Q: A glutamate on one helix of the target, a cysteine rich repeat domain protein from Leptospira, meets both CDR1 and CDR3 of a nanobody. How should I read substitutions around this site?

The target: MKSFYFFTLIIPIYFAIDAAPKKEPPLGLCQKEIGTFCQDRNILNQLMECLKKDESRLSSSCKHQLGSLIEEFKTKMESCKDDRAKFCRWVVPGGGRIIKCLKDRETEISTFCKETLKELYKPLN

The starting nanobody: QVQLQESGGGLVQAGGSLRLSCAASGSTGPFPSMGWYRQAPGKQREFVAISRRSGTYYAGSVKGRFTISRDNAKNTVYLQMNSLEPEDTAVYYCNVVFSFRFYWGQGTQVTVSA

A: Every structure and change in binding here is a prediction, with nothing measured. Substitutions are always in the nanobody, and numbering runs sequentially along each chain.

Q: The first design changes proline 32 to glutamate, phenylalanine 100 to tryptophan, phenylalanine 102 to tyrosine and tyrosine 103 to glutamate. What happens?

A: Pro32 touches the target's Glu71 and Glu72, and Phe100 fills a target pocket including Leu44, Leu69, Phe73 and Glu119. Phe102 covers target Gln65, Ser68 and Leu69, and Tyr103 meets target Lys23. The design ranks lower than the start. Glu32 bonds to target Thr75, but Trp100 loses Leu69, Tyr102 loses a backbone pairing with target Glu24, and Glu103 has no steady partner. Any of these losses could contribute.

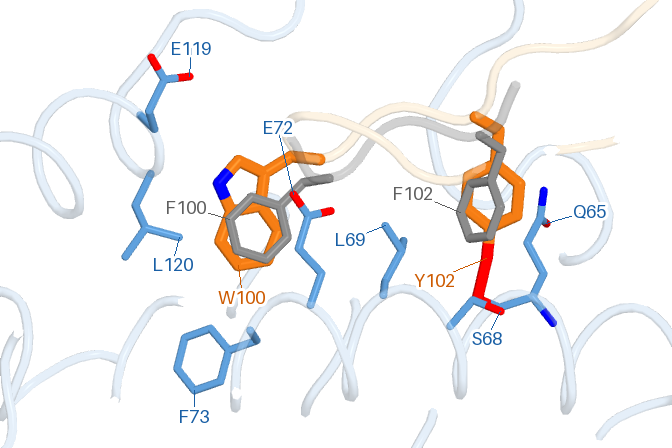
Phenylalanine 100 to tryptophan and phenylalanine 102 to tyrosine, with old side chains gray, new ones orange, and target residues including Leu69 and Phe73 blue. In every panel, a dashed line is a polar contact in that particular model; the text counts only contacts that most of the models share.

Q: What about isoleucine 50 to histidine with arginine 101 to isoleucine?

A: Ile50 grazes target Ser68, while Arg101 rests on target Pro26 near the similarly charged Lys122. The ranking hardly moves, so the start remains the running best. His50 hydrogen-bonds to Ser68 and Ile101 touches target Lys23, but Phe100 loses its backbone bond to target Glu72, perhaps offsetting the gains.

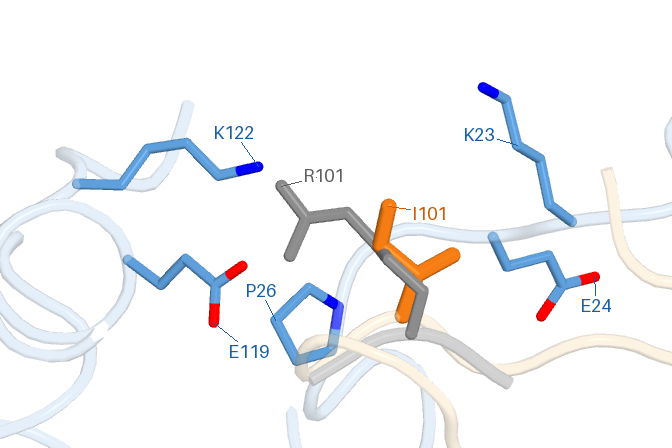
Arginine 101 to isoleucine, with target Lys23, Pro26 and Lys122.

Q: And arginine 52 to tyrosine with arginine 101 to aspartate?

A: Arg52, in CDR2, bonds to the backbone of target His64 and lies against Gly67 and Glu71; Arg101, in CDR3, sits on target Pro26. This pair ranks higher and becomes the running best. Tyr52 keeps those helix contacts and also bonds to the His64 side chain, while Asp101 forms a salt bridge with target Lys122. Turning repulsion into attraction probably helps, though the gain belongs to the pair.

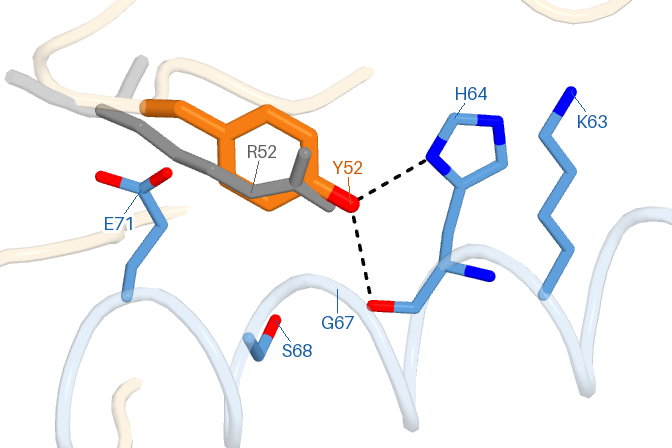
Arginine 52 to tyrosine, with target His64, Gly67 and Glu71.

Q: From there, how does phenylalanine 100 to glutamine fare?

A: Phe100 occupies the pocket lined by target Leu44, Leu69, Phe73 and Leu120. The design ranks far lower. Gln100 still touches Leu44 and Phe73 but loses Leu69 and Leu120 and makes no side-chain hydrogen bond, suggesting that packing is given up with nothing in return.

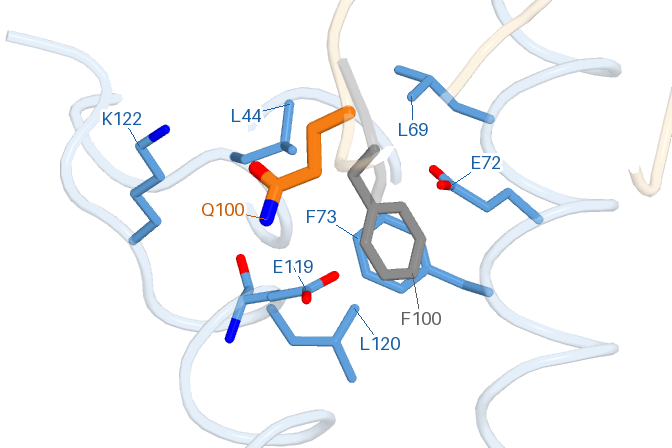
Phenylalanine 100 to glutamine, with target Leu44, Leu69 and Phe73.

Q: Suppose the substitutions are arginine 53 to isoleucine, tyrosine 57 to serine, serine 99 to asparagine and phenylalanine 100 to glutamine?

A: Arg53 bonds to target Thr75, Tyr57 leans on target His64, Ser99 bonds to target Glu72, Glu119 and Lys122, and Phe100 holds its pocket. The combination ranks higher, and all four carry forward. Ile53 touches target Glu71, Ser57 bonds to His64, and Asn99 reaches target Lys76. Gln100 now hydrogen-bonds to Glu72, Glu119 and Lys122. The change at 99 may free partners for its amide, which would explain why glutamine fares differently here.

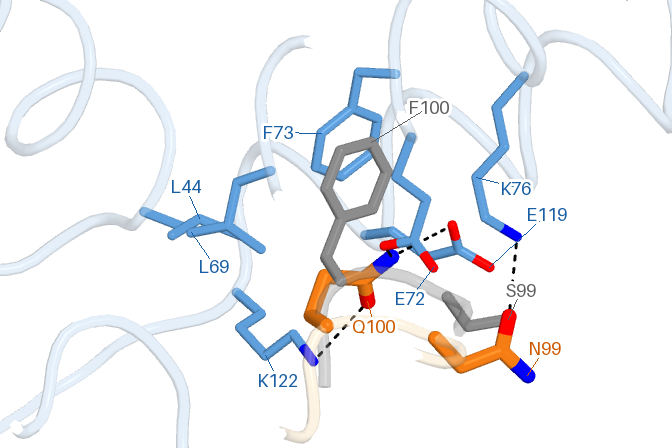
Phenylalanine 100 to glutamine and serine 99 to asparagine, with target Glu72, Lys76, Glu119 and Lys122.

Q: What comes of proline 32 to lysine, isoleucine 50 to glutamate, phenylalanine 98 to tryptophan and aspartate 101 to asparagine?

A: Pro32 lies on target Glu71 and Glu72, Ile50 touches target His64, Phe98 only brushes Glu72, and Asp101 now pairs with target Lys23. Together they rank far lower. Lys32 shifts to target Thr75, Glu50 bonds to target Ser68, and Trp98 stays marginal. Asn101 loses the salt bridge and Tyr52 loses some helix packing, both plausible costs.

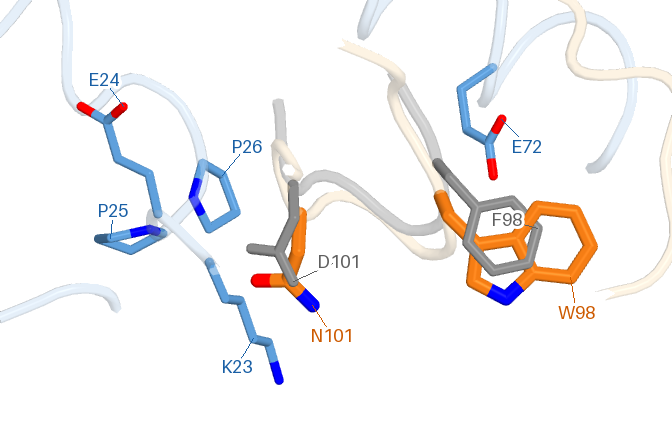
Aspartate 101 to asparagine and phenylalanine 98 to tryptophan, with target Lys23 and Glu72.

Q: And valine 97 to asparagine alone?

A: Val97, in CDR3, rests against target Ser68. With asparagine the design ranks higher and takes over as the running best. Asn97 keeps that contact and adds a hydrogen bond to target Glu72. An amide of similar size seems to suit this polar patch better than a hydrocarbon.

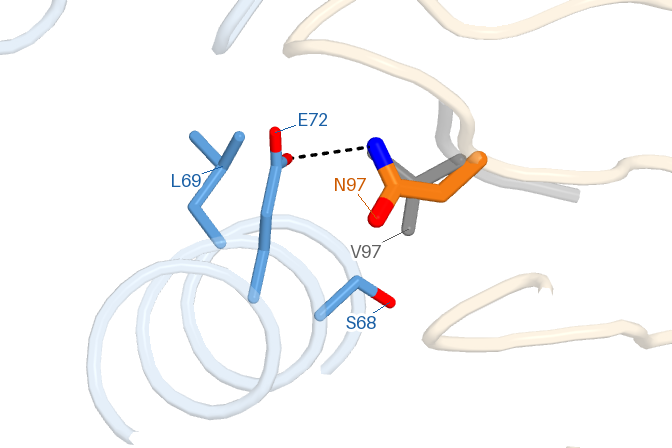
Valine 97 to asparagine, with target Ser68, Leu69 and Glu72.

Q: What does asparagine 99 to serine do?

A: Asn99 bonds to target Glu72 through its backbone and to target Lys76 through its side chain. Serine ranks about level, so Asn99 stays. Only the backbone bond survives, which suggests that the Lys76 bond adds little.

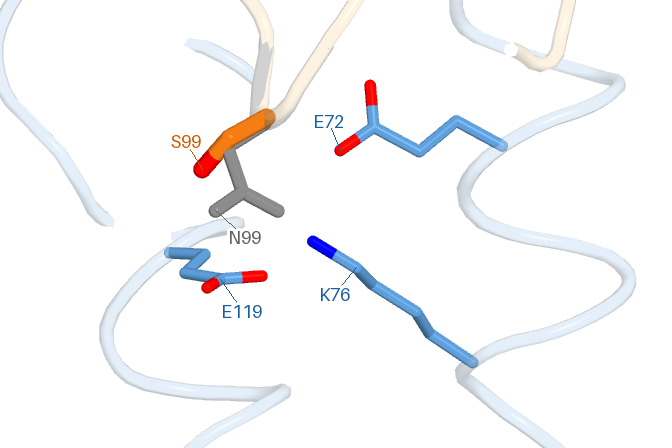
Asparagine 99 to serine, with target Glu72, Lys76 and Glu119.

Q: How about tyrosine 52 to arginine, serine 54 to alanine, aspartate 101 to glycine and tyrosine 103 to arginine?

A: Tyr52 lies along the target helix from His64 to Glu71, Ser54 bonds to Glu71, and Asp101 and Tyr103 share target Lys23. This design ranks far lower. The nanobody cannot be placed reliably on the target, so there are no new contacts to explain the drop.

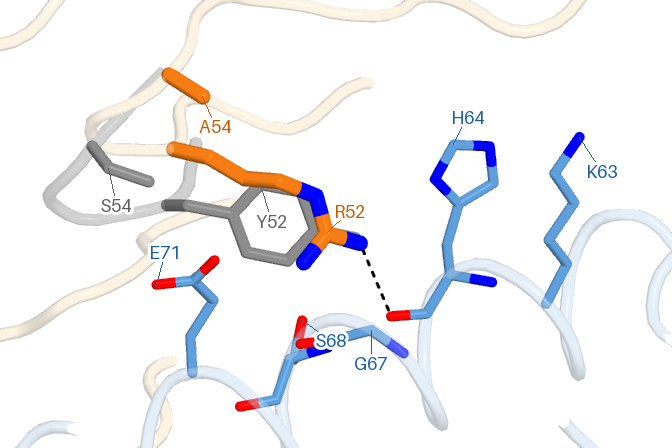
Tyrosine 52 to arginine and serine 54 to alanine, with target His64 and Glu71.

Q: Take tyrosine 52 to arginine, asparagine 97 to alanine, glutamine 100 to phenylalanine and aspartate 101 to arginine. What then?

A: Tyr52 sits on the helix, Asn97 and Gln100 bond to target Glu72, and Asp101 pairs with target Lys23. The result ranks much lower than the running best. Arg52 keeps similar contacts, but Ala97 has no lasting ones, Phe100 trades side-chain hydrogen bonds for packing, and Arg101 approaches target Lys122. Lost polar bonds and repulsion probably outweigh the refilled pocket.

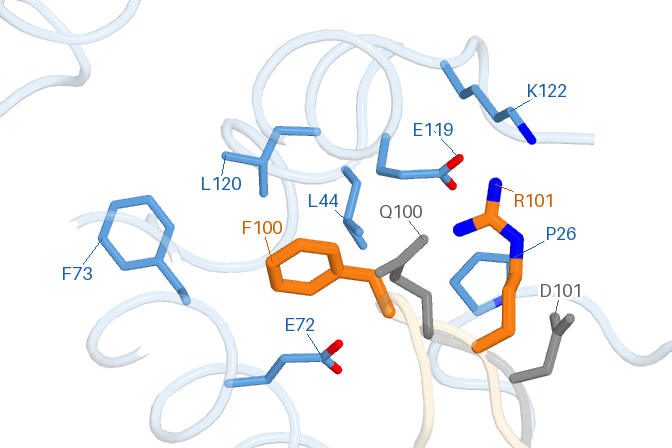
Glutamine 100 to phenylalanine and aspartate 101 to arginine, with target Glu72, Phe73 and Lys122.

Q: And tyrosine 52 to arginine, asparagine 99 to serine, glutamine 100 to phenylalanine and aspartate 101 to arginine?

A: Asn99 bonds to target Glu72 and Lys76, and the other three start as just described. Again the design ranks far lower. Ser99 keeps its backbone bond, Phe100 returns to the pocket, and Arg101 sits near target Lys122. Since serine alone makes little difference, the cost likely lies among positions 52, 100 and 101.

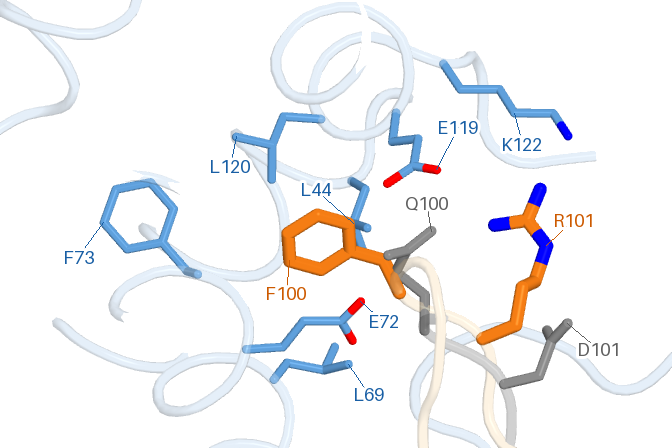
Glutamine 100 to phenylalanine and aspartate 101 to arginine, with target Leu69, Glu119 and Lys122.

Q: What about aspartate 101 to arginine by itself?

A: Asp101 makes its salt bridge with target Lys23. Reversing the charge ranks lower. Arg101 puts a positive group beside that lysine, and the nanobody's Trp104 loses a backbone pairing with target Lys22. This isolates position 101 and suggests that the nearby lysines favor an acid.

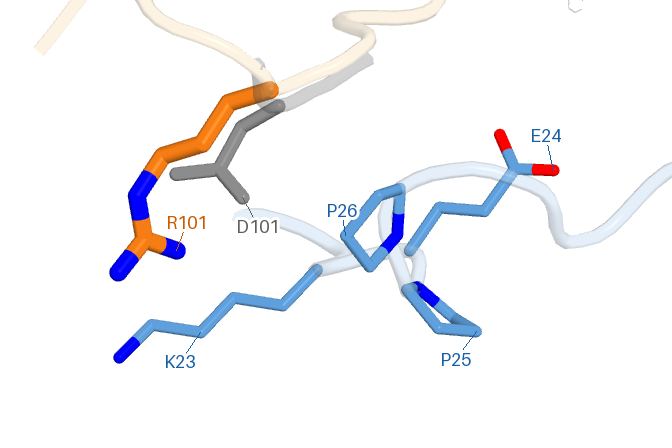
Aspartate 101 to arginine, with target Lys23, Glu24 and Pro26.

Q: How do tyrosine 52 to arginine and tyrosine 103 to arginine fare together?

A: Tyr52 covers target Gly67, Ser68 and Glu71, and Tyr103 lies against target Lys23. They rank far lower. Arg52 retains the backbone bond to target His64 but leaves Ser68, while Arg103 brings like charge to Lys23. Repulsion and the missing rings may both matter.

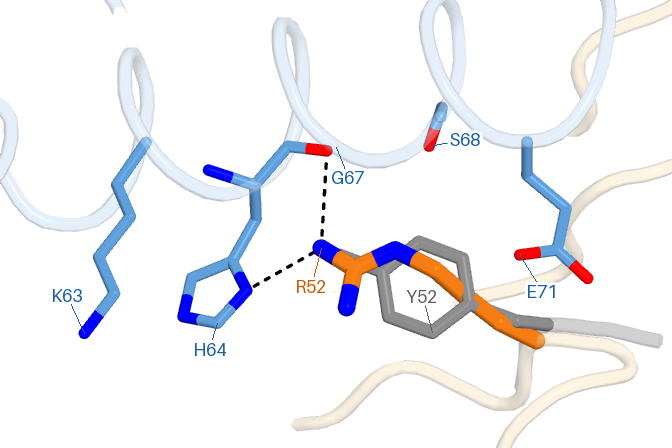
Tyrosine 52 to arginine, with target His64, Ser68 and Glu71.

Q: What follows from asparagine 97 to alanine, glutamine 100 to phenylalanine, aspartate 101 to arginine and phenylalanine 102 to serine?

A: Asn97 and Gln100 bond to target Glu72, Asp101 pairs with target Lys23, and Phe102 spans target Pro26 and Leu69. This set ranks far lower. The side-chain bonds to Glu72 vanish, and Ser102 only bonds to target Gln65. Arg101 gains a salt bridge with target Glu119 but sits near Lys23 and Lys122. Several losses across CDR3 probably add up.

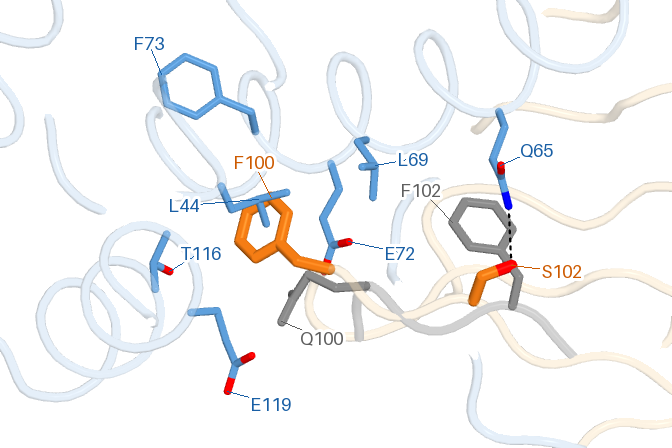
Glutamine 100 to phenylalanine and phenylalanine 102 to serine, with target Gln65, Leu69 and Glu72.

Q: And tyrosine 52 to phenylalanine?

A: Tyr52 bonds to the backbone of target His64 and covers Gly67, Ser68 and Glu71. The ranking is essentially unchanged, and the running best keeps tyrosine. Phe52 lies against the same residues without the hydrogen bond, so the ring appears to matter more than the hydroxyl.

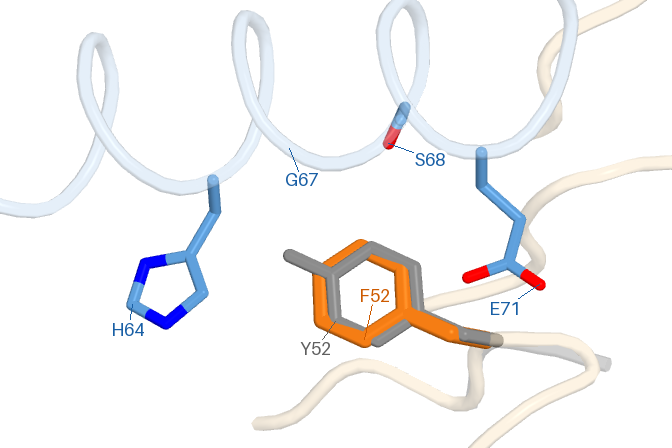
Tyrosine 52 to phenylalanine, with target His64, Gly67, Ser68 and Glu71.

Q: What if tyrosine 52 to phenylalanine comes with phenylalanine 102 to proline?

A: Tyr52 lies on the helix, while Phe102 pairs its backbone with target Glu24 and touches Pro26, Gln65, Ser68 and Leu69. That design ranks far lower. Phe52 keeps target Gly67 and Glu71, but Pro102 touches only the target loop from Glu24 to Pro26. Proline is the likely cause, since Phe52 alone is tolerated and proline has neither a backbone NH to donate nor an aromatic ring's reach.

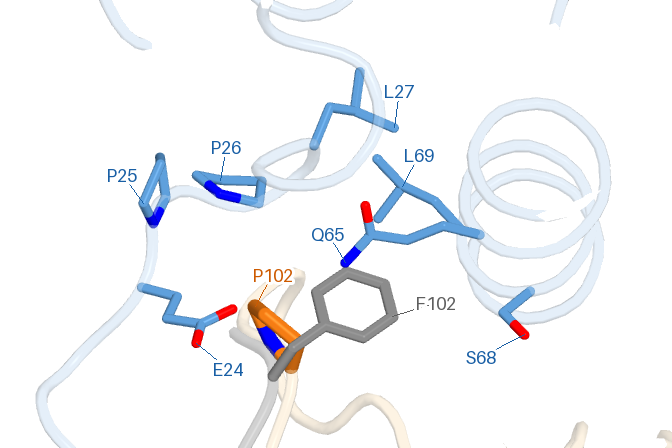
Phenylalanine 102 to proline, with target Glu24, Pro26 and Leu69.

Q: How does phenylalanine 102 to glutamate compare?

A: Phe102 bridges the target's loop at Pro26 and its helix at Ser68 and Leu69. Glutamate ranks far lower. Glu102 preserves the backbone pairing with target Glu24, yet its packing shrinks to target Gln65, and Asn97 loses its bond to target Glu72. The backbone bond seems insufficient without a large nonpolar side chain.

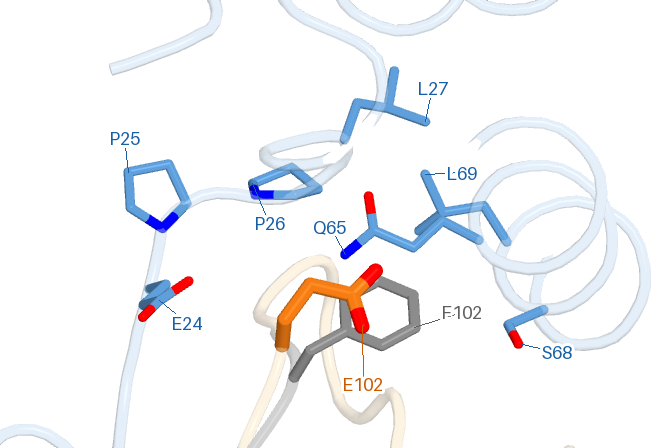
Phenylalanine 102 to glutamate, with target Glu24, Gln65 and Leu69.

Q: Which design is best overall?

A: The one carrying Tyr52, Ile53, Ser57, Asn97, Asn99, Gln100 and Asp101. It ranks far higher than the start, and its interface is predicted with confidence.

Its sequence: QVQLQESGGGLVQAGGSLRLSCAASGSTGPFPSMGWYRQAPGKQREFVAISYISGTSYAGSVKGRFTISRDNAKNTVYLQMNSLEPEDTAVYYCNVNFNQDFYWGQGTQVTVSA

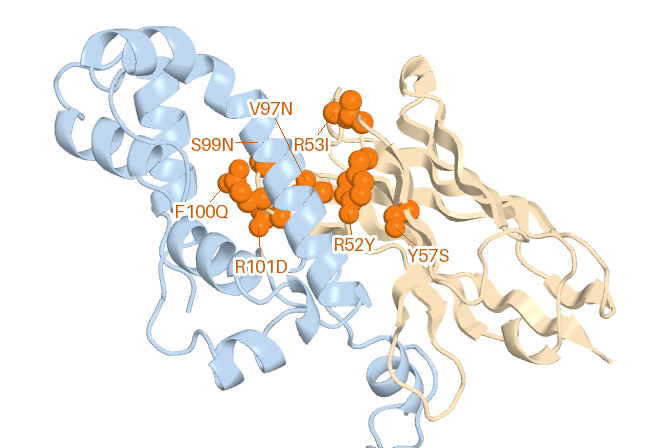
The whole final complex, with the target pale blue, the nanobody pale orange, and side chains that differ from the start as orange spheres.

Q: So what does this target want from a binder?

A: The predictions favor a CDR3 that joins the target's loop to its helix. That means phenylalanine at 102 with its backbone paired to target Glu24, aspartate at 101 and tyrosine at 103 beside target Lys23, and asparagine at 97 bonding to target Glu72. Glutamine at 100 is favored only alongside the changes at 53, 57 and 99, where its amide finds partners; alone, it ranks far below phenylalanine. In CDR2, they favor an aromatic ring at 52 along the helix, with the hydroxyl optional, and position 99 accepts serine or asparagine in the final design.

They disfavor positive charge near target Lys23 and Lys122, a small, acidic or proline residue at 102, and combinations that strip the hydrogen bonds around target Glu72.